Researcher: The target is dephospho-CoA kinase from Blochmanniella pennsylvanica. The site spans two stretches of helix and loop, each with aromatic residues among polar ones.

Target sequence: MSYIVALTGGICSGKSVVAKKFSNLSKKVSVIDADVISKNITQPGSIALRMITKHFGPHILFSNGSLNRSMLKKIIFFNPKDKEWLEQLLHPLIRKETQKTINILSNRSSYILWVVPLLIENNLQKYADHILMIDVHVDIQLNRIISRDKIHKQYAENILLSQVSRQHRLNYADNVIENNKSIDGMTQHIHNLHRDYLKAEKTTTKKTIFSK

Starting minibinder, 76 residues: HPRFDELVKALQKMQRYIRENRDTLSPEELQDKERKYEIGIFALMGLFEKLIEKGEITPEEIEEYRKQVQELMKPN

A model of the two together, with the target as the first chain:
């Protein structure tokens, strides 16, 4: 099994751009995006989407057959039994698909960059060998959210409050990349971390990430 | 809780604006306002869950807040 580096950070911290920079350094790095895995599990034609549709009814689908995730989130907000049912369906499927992807990528990768936006919130930190945190000052983060989503500052502030605090997140970090200025300013730091992660793979005893 | 109350007030104001201007807004403007309202609703839901997790609201407040979120989720 490859050395697993979890890449996380708050909303609009630059996770995707950092992940791209790592993958561009070498073919020895493979990226697993937790959001992509989740979407693939529930794509049209999947068993999970058929079970969700059977449980909640066909109105949970858009006209093109894809899952209306916003509507589903609203429905389960008021019904804890439906939320539990959905989580019991999806969590094992996500774990299985993640482990399968890790097994495949481990054959050709020195380390895996596992991009997990809600790593700390979902208590997933124990499944990684190393935690890489992207840190951004709250004011810069707020401005990025407002610019991206074109929303009122008050909404952006409350989105941030729904995530773990910056300080709480930093308590879990083994390495921190600051993204307060520009992506180009992180290049040497990313290169140095890449070198360290390549070395760590050679000495690490592998873990089964989702057998628990 | 002041942050929850402030967000509810802002969403109520936006909900009234959408209802009162639905026939005068262009399709693009209406879609943008509804998108921003939707984002605000999910921000409120996230804040509500966080306040429950931290124990910062009473059982009576939980029921009152739940009712307020339900009212804001009604169609515009």
């Amino acid at each position: 099994m490859s050395y697993i580096v979890a890449l996380t950070g708050g909303i609009c911290s630059g996770k995707s751009v950092v992940a791209k920079k790592f993958s561009n350094l070498s073919k020895k790095v493979s990226v697993i995006d937790a959001d992509v895995i989740s979407k693939n599990i529930t794509q049209p034609g999947s068993i999970a989407l058929r079970m969700i549709t059977k449980h909640f009814g066909p109105h949970i689908l858009f006209s093109n057959g894809s899952l209306n995730r916003s509507m589903l989130k609203k429905i389960i907000f008021f019904n804890p039994k439906d939320k539990e049912w959905l989580e019991q369906l999806l969590h094992p499927l996500i774990r299985k698909e993640t482990q399968k992807t890790i097994n495949i990528l481990s054959n050709r990768s020195s380390y895996i960059l596992w991009v997990v936006p809600l790593l700390i919130e979902n208590n997933l930190q124990k499944y990684a060998d190393h935690i890489l945190m992207i840190d951004v000052h709250v004011d810069i983060q707020l401005n990025r959210i407002i610019s991206r989503d074109k929303i009122h500052k008050q909404y952006a502030e409350n989105i941030l409050l729904s995530q773990v605090s910056r300080q709480h997140r930093l308590n879990y970090a083994d390495n921190v990349i600051e993204n307060n200025k520009s992506i180009d300013g992180m290049t040497q730091h990313i290169h140095n971390l890449h070198r360290d992660y390549l070395k760590a793979e050679k000495t690490t005893t592998k873990k089964t990430i989702f057998s628990k | 809780h002041p942050r929850f109350d402030e967000l509810v007030k802002a969403l109520q104001k936006m909900q009234r604006y959408i209802r009162e201007n639905r026939d005068t807004l262009s399709p693009e403007e209406l879609q943008d306002k509804e998108r921003k309202y939707e984002i605000g609703i999910f921000a409120l839901m996230g804040l509500f869950e966080k306040l429950i997790e931290k124990g910062e609201i009473t059982p009576e407040e939980i029921e009152e807040y739940r009712k307020q979120v339900q009212e804001l989720m009604k169609p515009n």

Modeller: All structures and binding changes here are computed predictions, not laboratory measurements.

Researcher: Each round mutates the running best binder. What does M14D do? Binder Met14, in helix 1, rests against target Tyr155.

Modeller: Predicted affinity is far higher, and this becomes the running best. Asp14 hydrogen-bonds to target His152 and Tyr155, whose polar ring groups probably suit a carboxylate better than methionine.

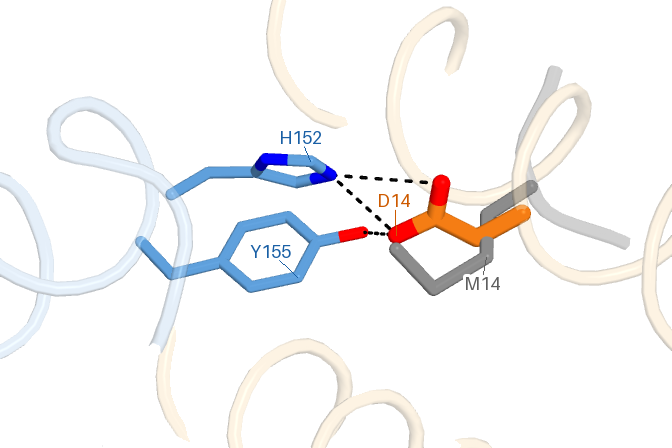
M14D beside target His152 and Tyr155, with the old side chain gray, the new one orange and target residues blue. Throughout, dashed lines are the polar contacts of just the one model drawn; the text follows the consensus of the predictions, so the two can differ.

Researcher: And R3Q? Arg3 lies against target Asn158 and Leu161.

Modeller: It comes out behind in the prediction, so Arg3 stays. Glutamine only grazes Leu161, perhaps lacking arginine's reach.

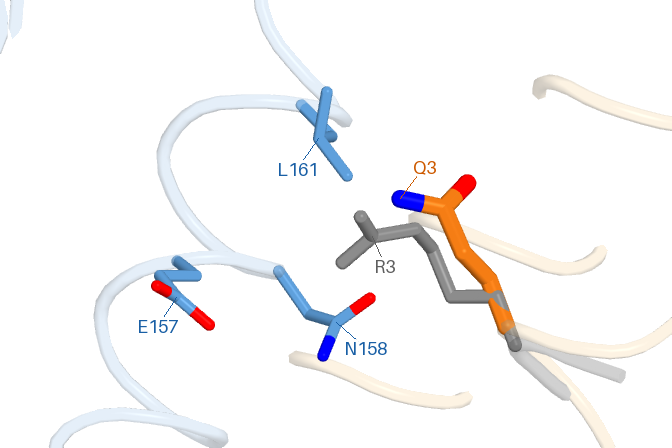
R3Q near target Glu157, Asn158 and Leu161.

Researcher: In helix 2, Phe42 contacts target Ser70, Lys73 and Lys74. What about F42P?

Modeller: The modelled interaction gets much weaker, and Phe42 remains. Proline holds no lasting contact and probably also distorts the helix.

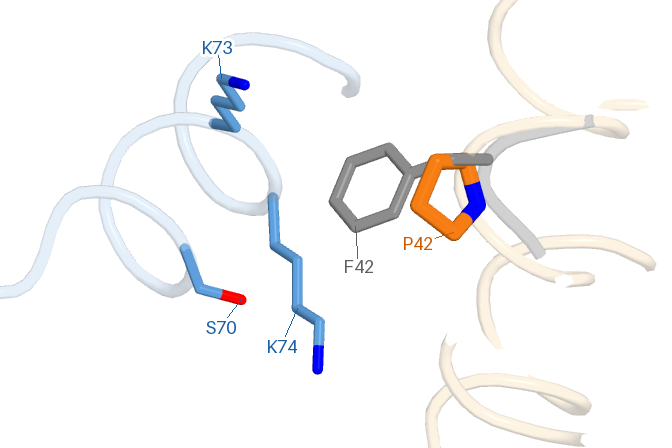
F42P with target Ser70, Lys73 and Lys74.

Researcher: Take R3K, K36R and F48I together. Arg3 touches target Asn158 and Leu161, and Phe48 touches Phe77. Lys36 lies along target Lys150 and Ile151, hydrogen-bonding to the Lys150 backbone.

Modeller: Predicted affinity is about the same, so none is kept. Lys3 still meets Leu161, Ile48 meets Phe77, and Arg36 preserves lysine's contacts. These look like workable substitutes, though opposing effects could cancel.

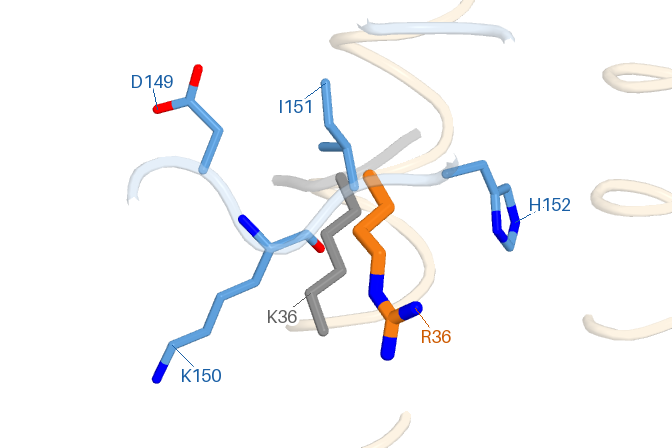
K36R beside target Lys150 and Ile151.

Researcher: How about M73V in helix 3, where Met73 sits against target Lys74 and Phe78?

Modeller: It comes out roughly level in the prediction and is not adopted. Valine reaches both residues, suggesting that a smaller hydrophobic side chain suffices.

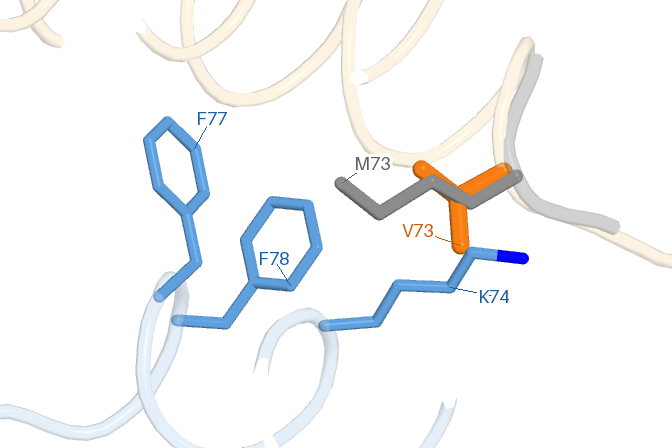
M73V with target Lys74, Phe77 and Phe78.

Researcher: Binder Ala43 touches target Tyr155 and Asn158. What does A43R do?

Modeller: It is predicted to impair binding severely, so Ala43 stays. The binder cannot be placed reliably, leaving its contacts unknown. Arginine may simply be too large for this space.

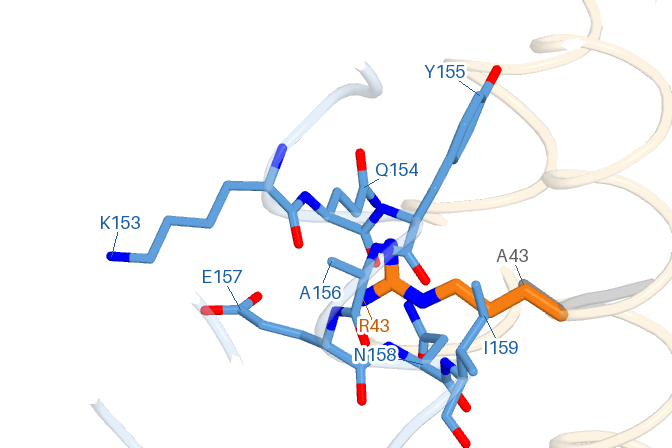
A43R laid onto the earlier design's pose, near target Tyr155, Asn158 and Ile159.

Researcher: What of E6I, R35M and M73V? Glu6 has a backbone hydrogen bond with target Gln154, Arg35 bonds to the target's Asp149 backbone, and Met73 touches Lys74 and Phe78.

Modeller: The set is computed to be unfavorable and is dropped. Val73 retains its partners, while Ile6 and Met35 have no consistent ones. Since M73V alone is neutral, losing one or both hydrogen bonds is the likelier cause.

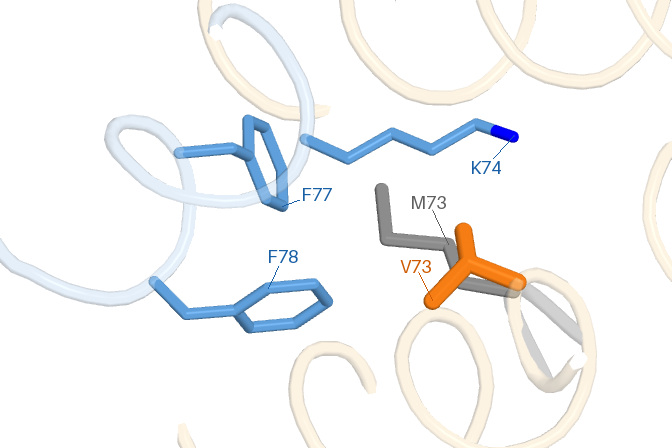
M73V near target Lys74, Phe77 and Phe78.

Researcher: And R66V, where Arg66 leans on target Phe78?

Modeller: Predicted affinity is much lower, so the running best stands. Valine still touches Phe78, and the contacts don't explain the loss.

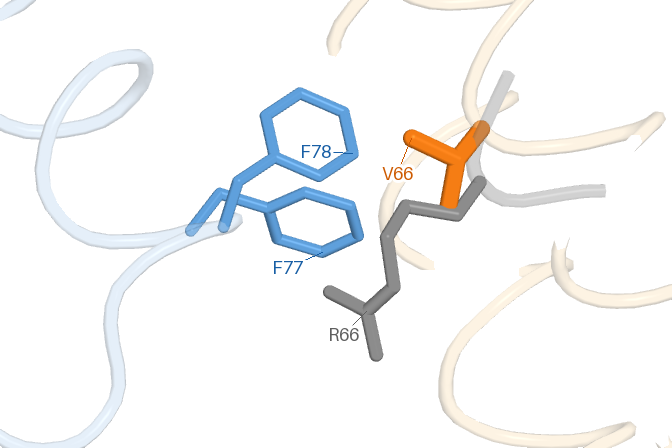
R66V beside target Phe77 and Phe78.

Researcher: Binder Gln70 also meets target Phe78. How does Q70E fare?

Modeller: The modelled interaction is essentially unchanged, and Gln70 stays. Glutamate keeps that contact, plausibly because its shape is so similar.

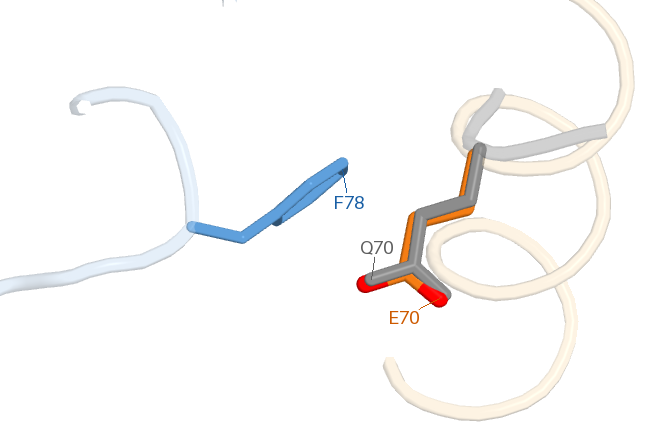
Q70E with target Phe78.

Researcher: What about K36F? Lys36 contacts target Lys150 and Ile151 and bonds to the former's backbone.

Modeller: It comes out far behind in the prediction and is set aside. Phenylalanine touches Lys150 but loses Ile151 and the hydrogen bond. Lysine and arginine both make that bond, so a long, flexible donor seems to suit this position.

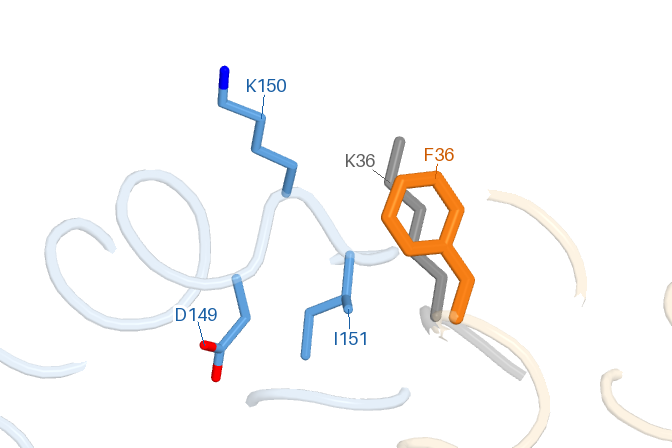
K36F near target Asp149, Lys150 and Ile151.

Researcher: Binder Asp14 hydrogen-bonds to target His152 and Tyr155. What happens with D14G?

Modeller: The mutation is computed to be strongly unfavorable, so Asp14 remains. Glycine loses both bonds, and its flexibility may also loosen the helix.

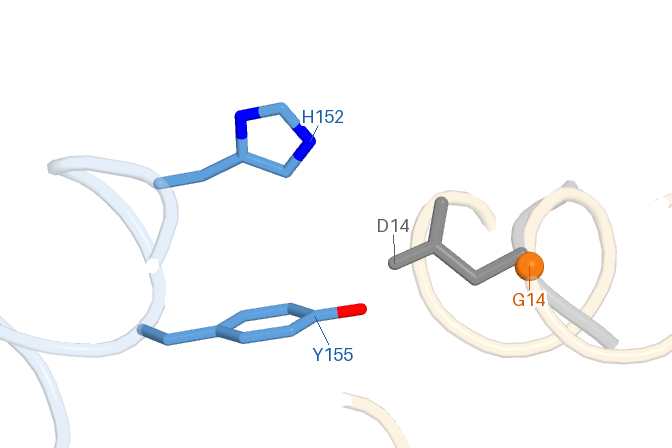
D14G beside target His152 and Tyr155.

Researcher: And L7T? Leu7 rests against target Gln154, Tyr155 and Asn158.

Modeller: The modelled interaction gets stronger, and Thr7 joins the running best. It still touches Tyr155 and hydrogen-bonds to Gln154 and Asn158, whose amides probably prefer a hydroxyl neighbor. Binder Arg3 gains a salt bridge to target Glu157 and a hydrogen bond to Asn158, while binder Glu6 loses its bond to Gln154.

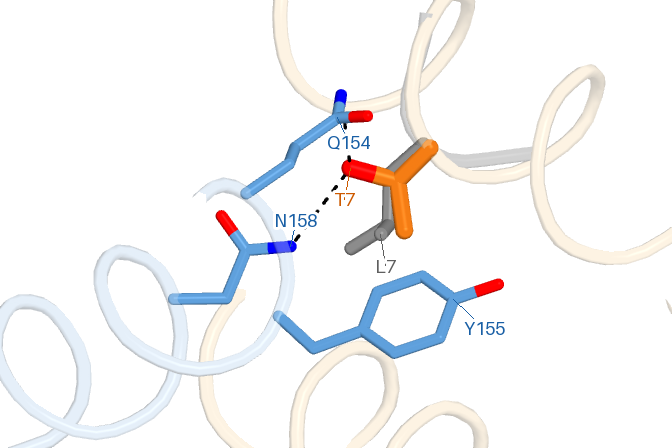
L7T with target Gln154, Tyr155 and Asn158.

Researcher: Binder Arg66 now only brushes target Phe78. What does R66K do?

Modeller: Predicted affinity hardly moves, so the running best is unchanged. Lysine settles against Phe78, and either long, positive side chain appears acceptable.

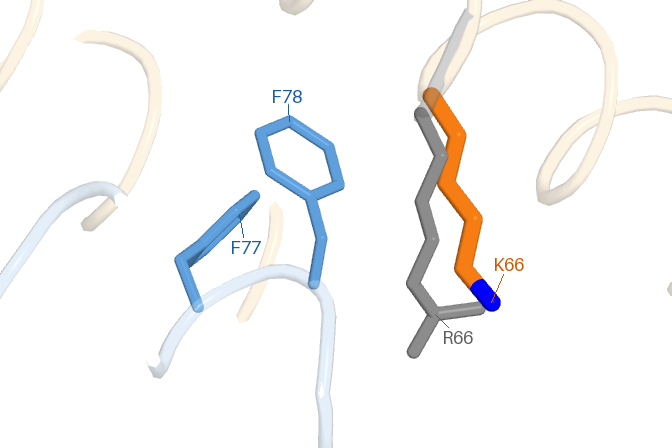
R66K near target Phe77 and Phe78.

Researcher: How about D14M, replacing the aspartate bonded to target His152 and Tyr155?

Modeller: It is predicted to impair binding, and Asp14 stays. Methionine rests on Tyr155 without either bond, and binder Ala10 and Leu11 lose their backbone hydrogen bonds with that tyrosine. Packing alone seems a poor substitute for this polar network.

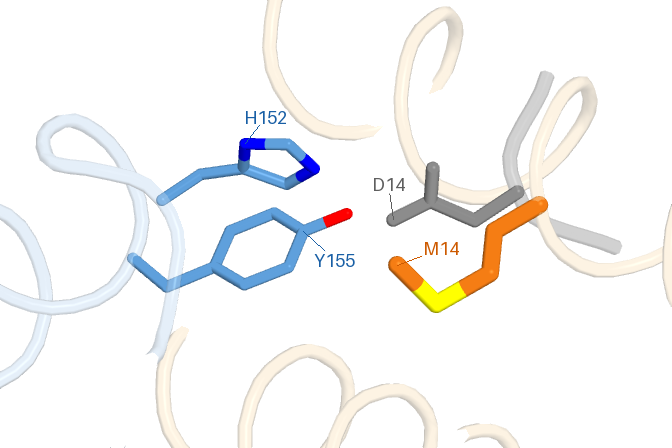
D14M with target His152 and Tyr155.

Researcher: Consider I39V, F42W and A43L. Ile39 touches target Asp149 and Ile151; Phe42 touches Ser70, Lys73 and Lys74; Ala43 touches Tyr155, Asn158 and Ile159.

Modeller: Predicted affinity is far lower, so none carries forward. No trustworthy arrangement of the complex emerges. Crowding at position 43 would fit the A43R result, but no single mutation can be blamed.

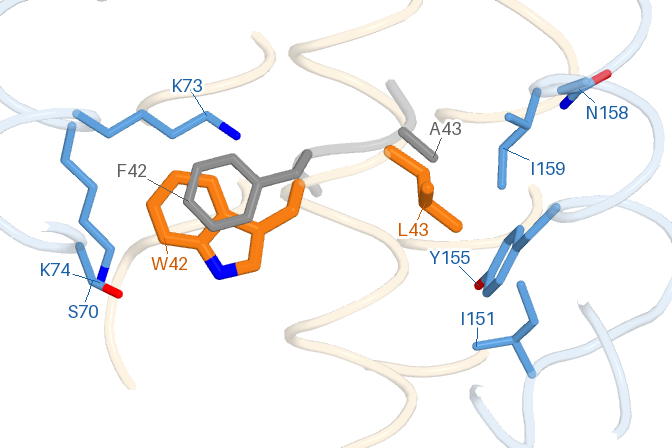
F42W and A43L among target Ser70, Lys73, Lys74, Tyr155, Asn158 and Ile159.

Researcher: What about L11K, Q70R and M73F? Leu11 has packing and a backbone hydrogen bond with target Tyr155. Gln70 and Met73 meet target Phe78, and Met73 also meets Lys74.

Modeller: Together they make the modelled interaction much weaker and are discarded. Lys11 keeps the bond but loses the packing. Arg70 and Phe73 both touch Phe78, though Phe73 misses Lys74. Lost hydrophobic contact may contribute, but the effects can't be separated.

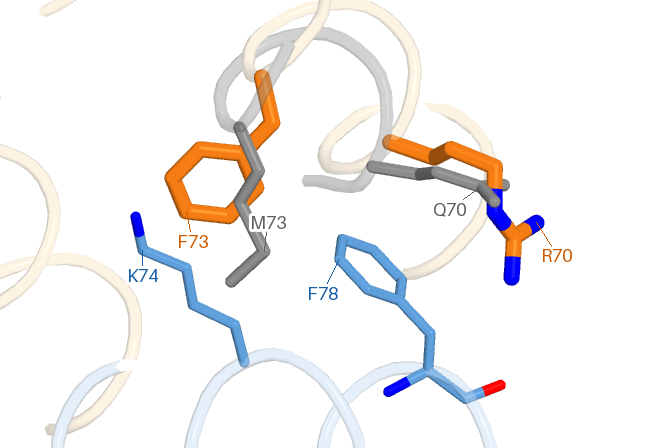
M73F and Q70R beside target Lys74 and Phe78.

Researcher: And A10L, F48Y and R66K? Ala10 has packing and a backbone hydrogen bond with target Tyr155, Phe48 touches target Phe77, and Arg66 grazes Phe78.

Modeller: This comes out ahead in the prediction and becomes the running best. Leu10 lies against target His152, Gln154 and Tyr155, Tyr48 spans Phe77 and Phe78, and Lys66 meets Phe78. R66K alone is neutral, so broader packing at position 10, 48 or both is the likely reason.

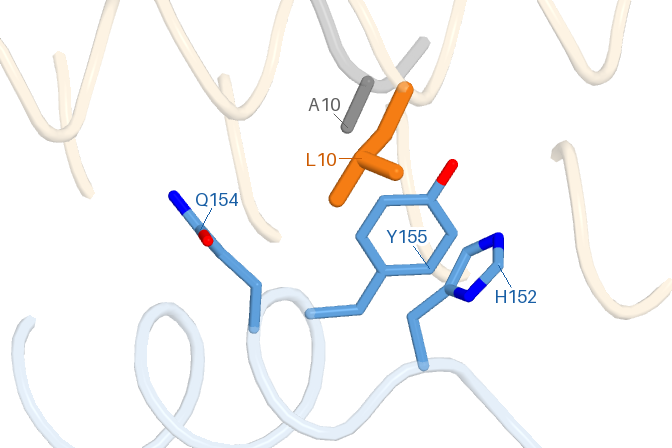
A10L near target His152, Gln154 and Tyr155.

Researcher: Which design is best overall?

Modeller: The one carrying L7T, A10L, M14D, F48Y and R66K. Its predicted affinity is far higher than the starting design's, and its interface is modelled confidently.

Its sequence: HPRFDETVKLLQKDQRYIRENRDTLSPEELQDKERKYEIGIFALMGLYEKLIEKGEITPEEIEEYKKQVQELMKPN

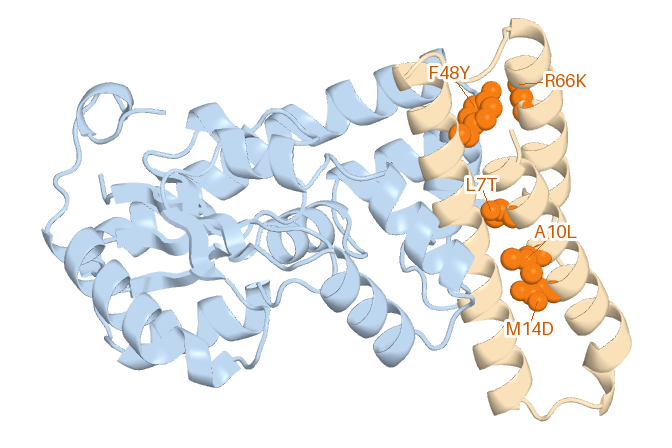
The whole final complex, with the target pale blue, the binder pale orange and side chains that differ from the start as orange spheres.

Researcher: So what does this target want from a binder?

Modeller: On helix 1, the predictions favor short hydrogen-bonding side chains: Asp14 for target His152 and Tyr155, and Thr7 for Gln154 and Asn158. A long, positive residue suits position 3, near target Glu157 and Leu161, and the best design has leucines at 10 and 11 against Tyr155.

On helix 2, they favor a flexible donor at 36 for the target's Lys150 backbone, phenylalanine at 42 against Lys73 and Lys74, and a small residue at 43. Binder Tyr48 and helix 3 cover the target's Phe77 and Phe78 patch, with lysine or arginine at 66 and some latitude at 70 and 73.

They argue against glycine or methionine at 14, glutamine at 3, phenylalanine at 36, proline at 42, bulk at 43 and valine at 66, and against making both 6 and 35 hydrophobic.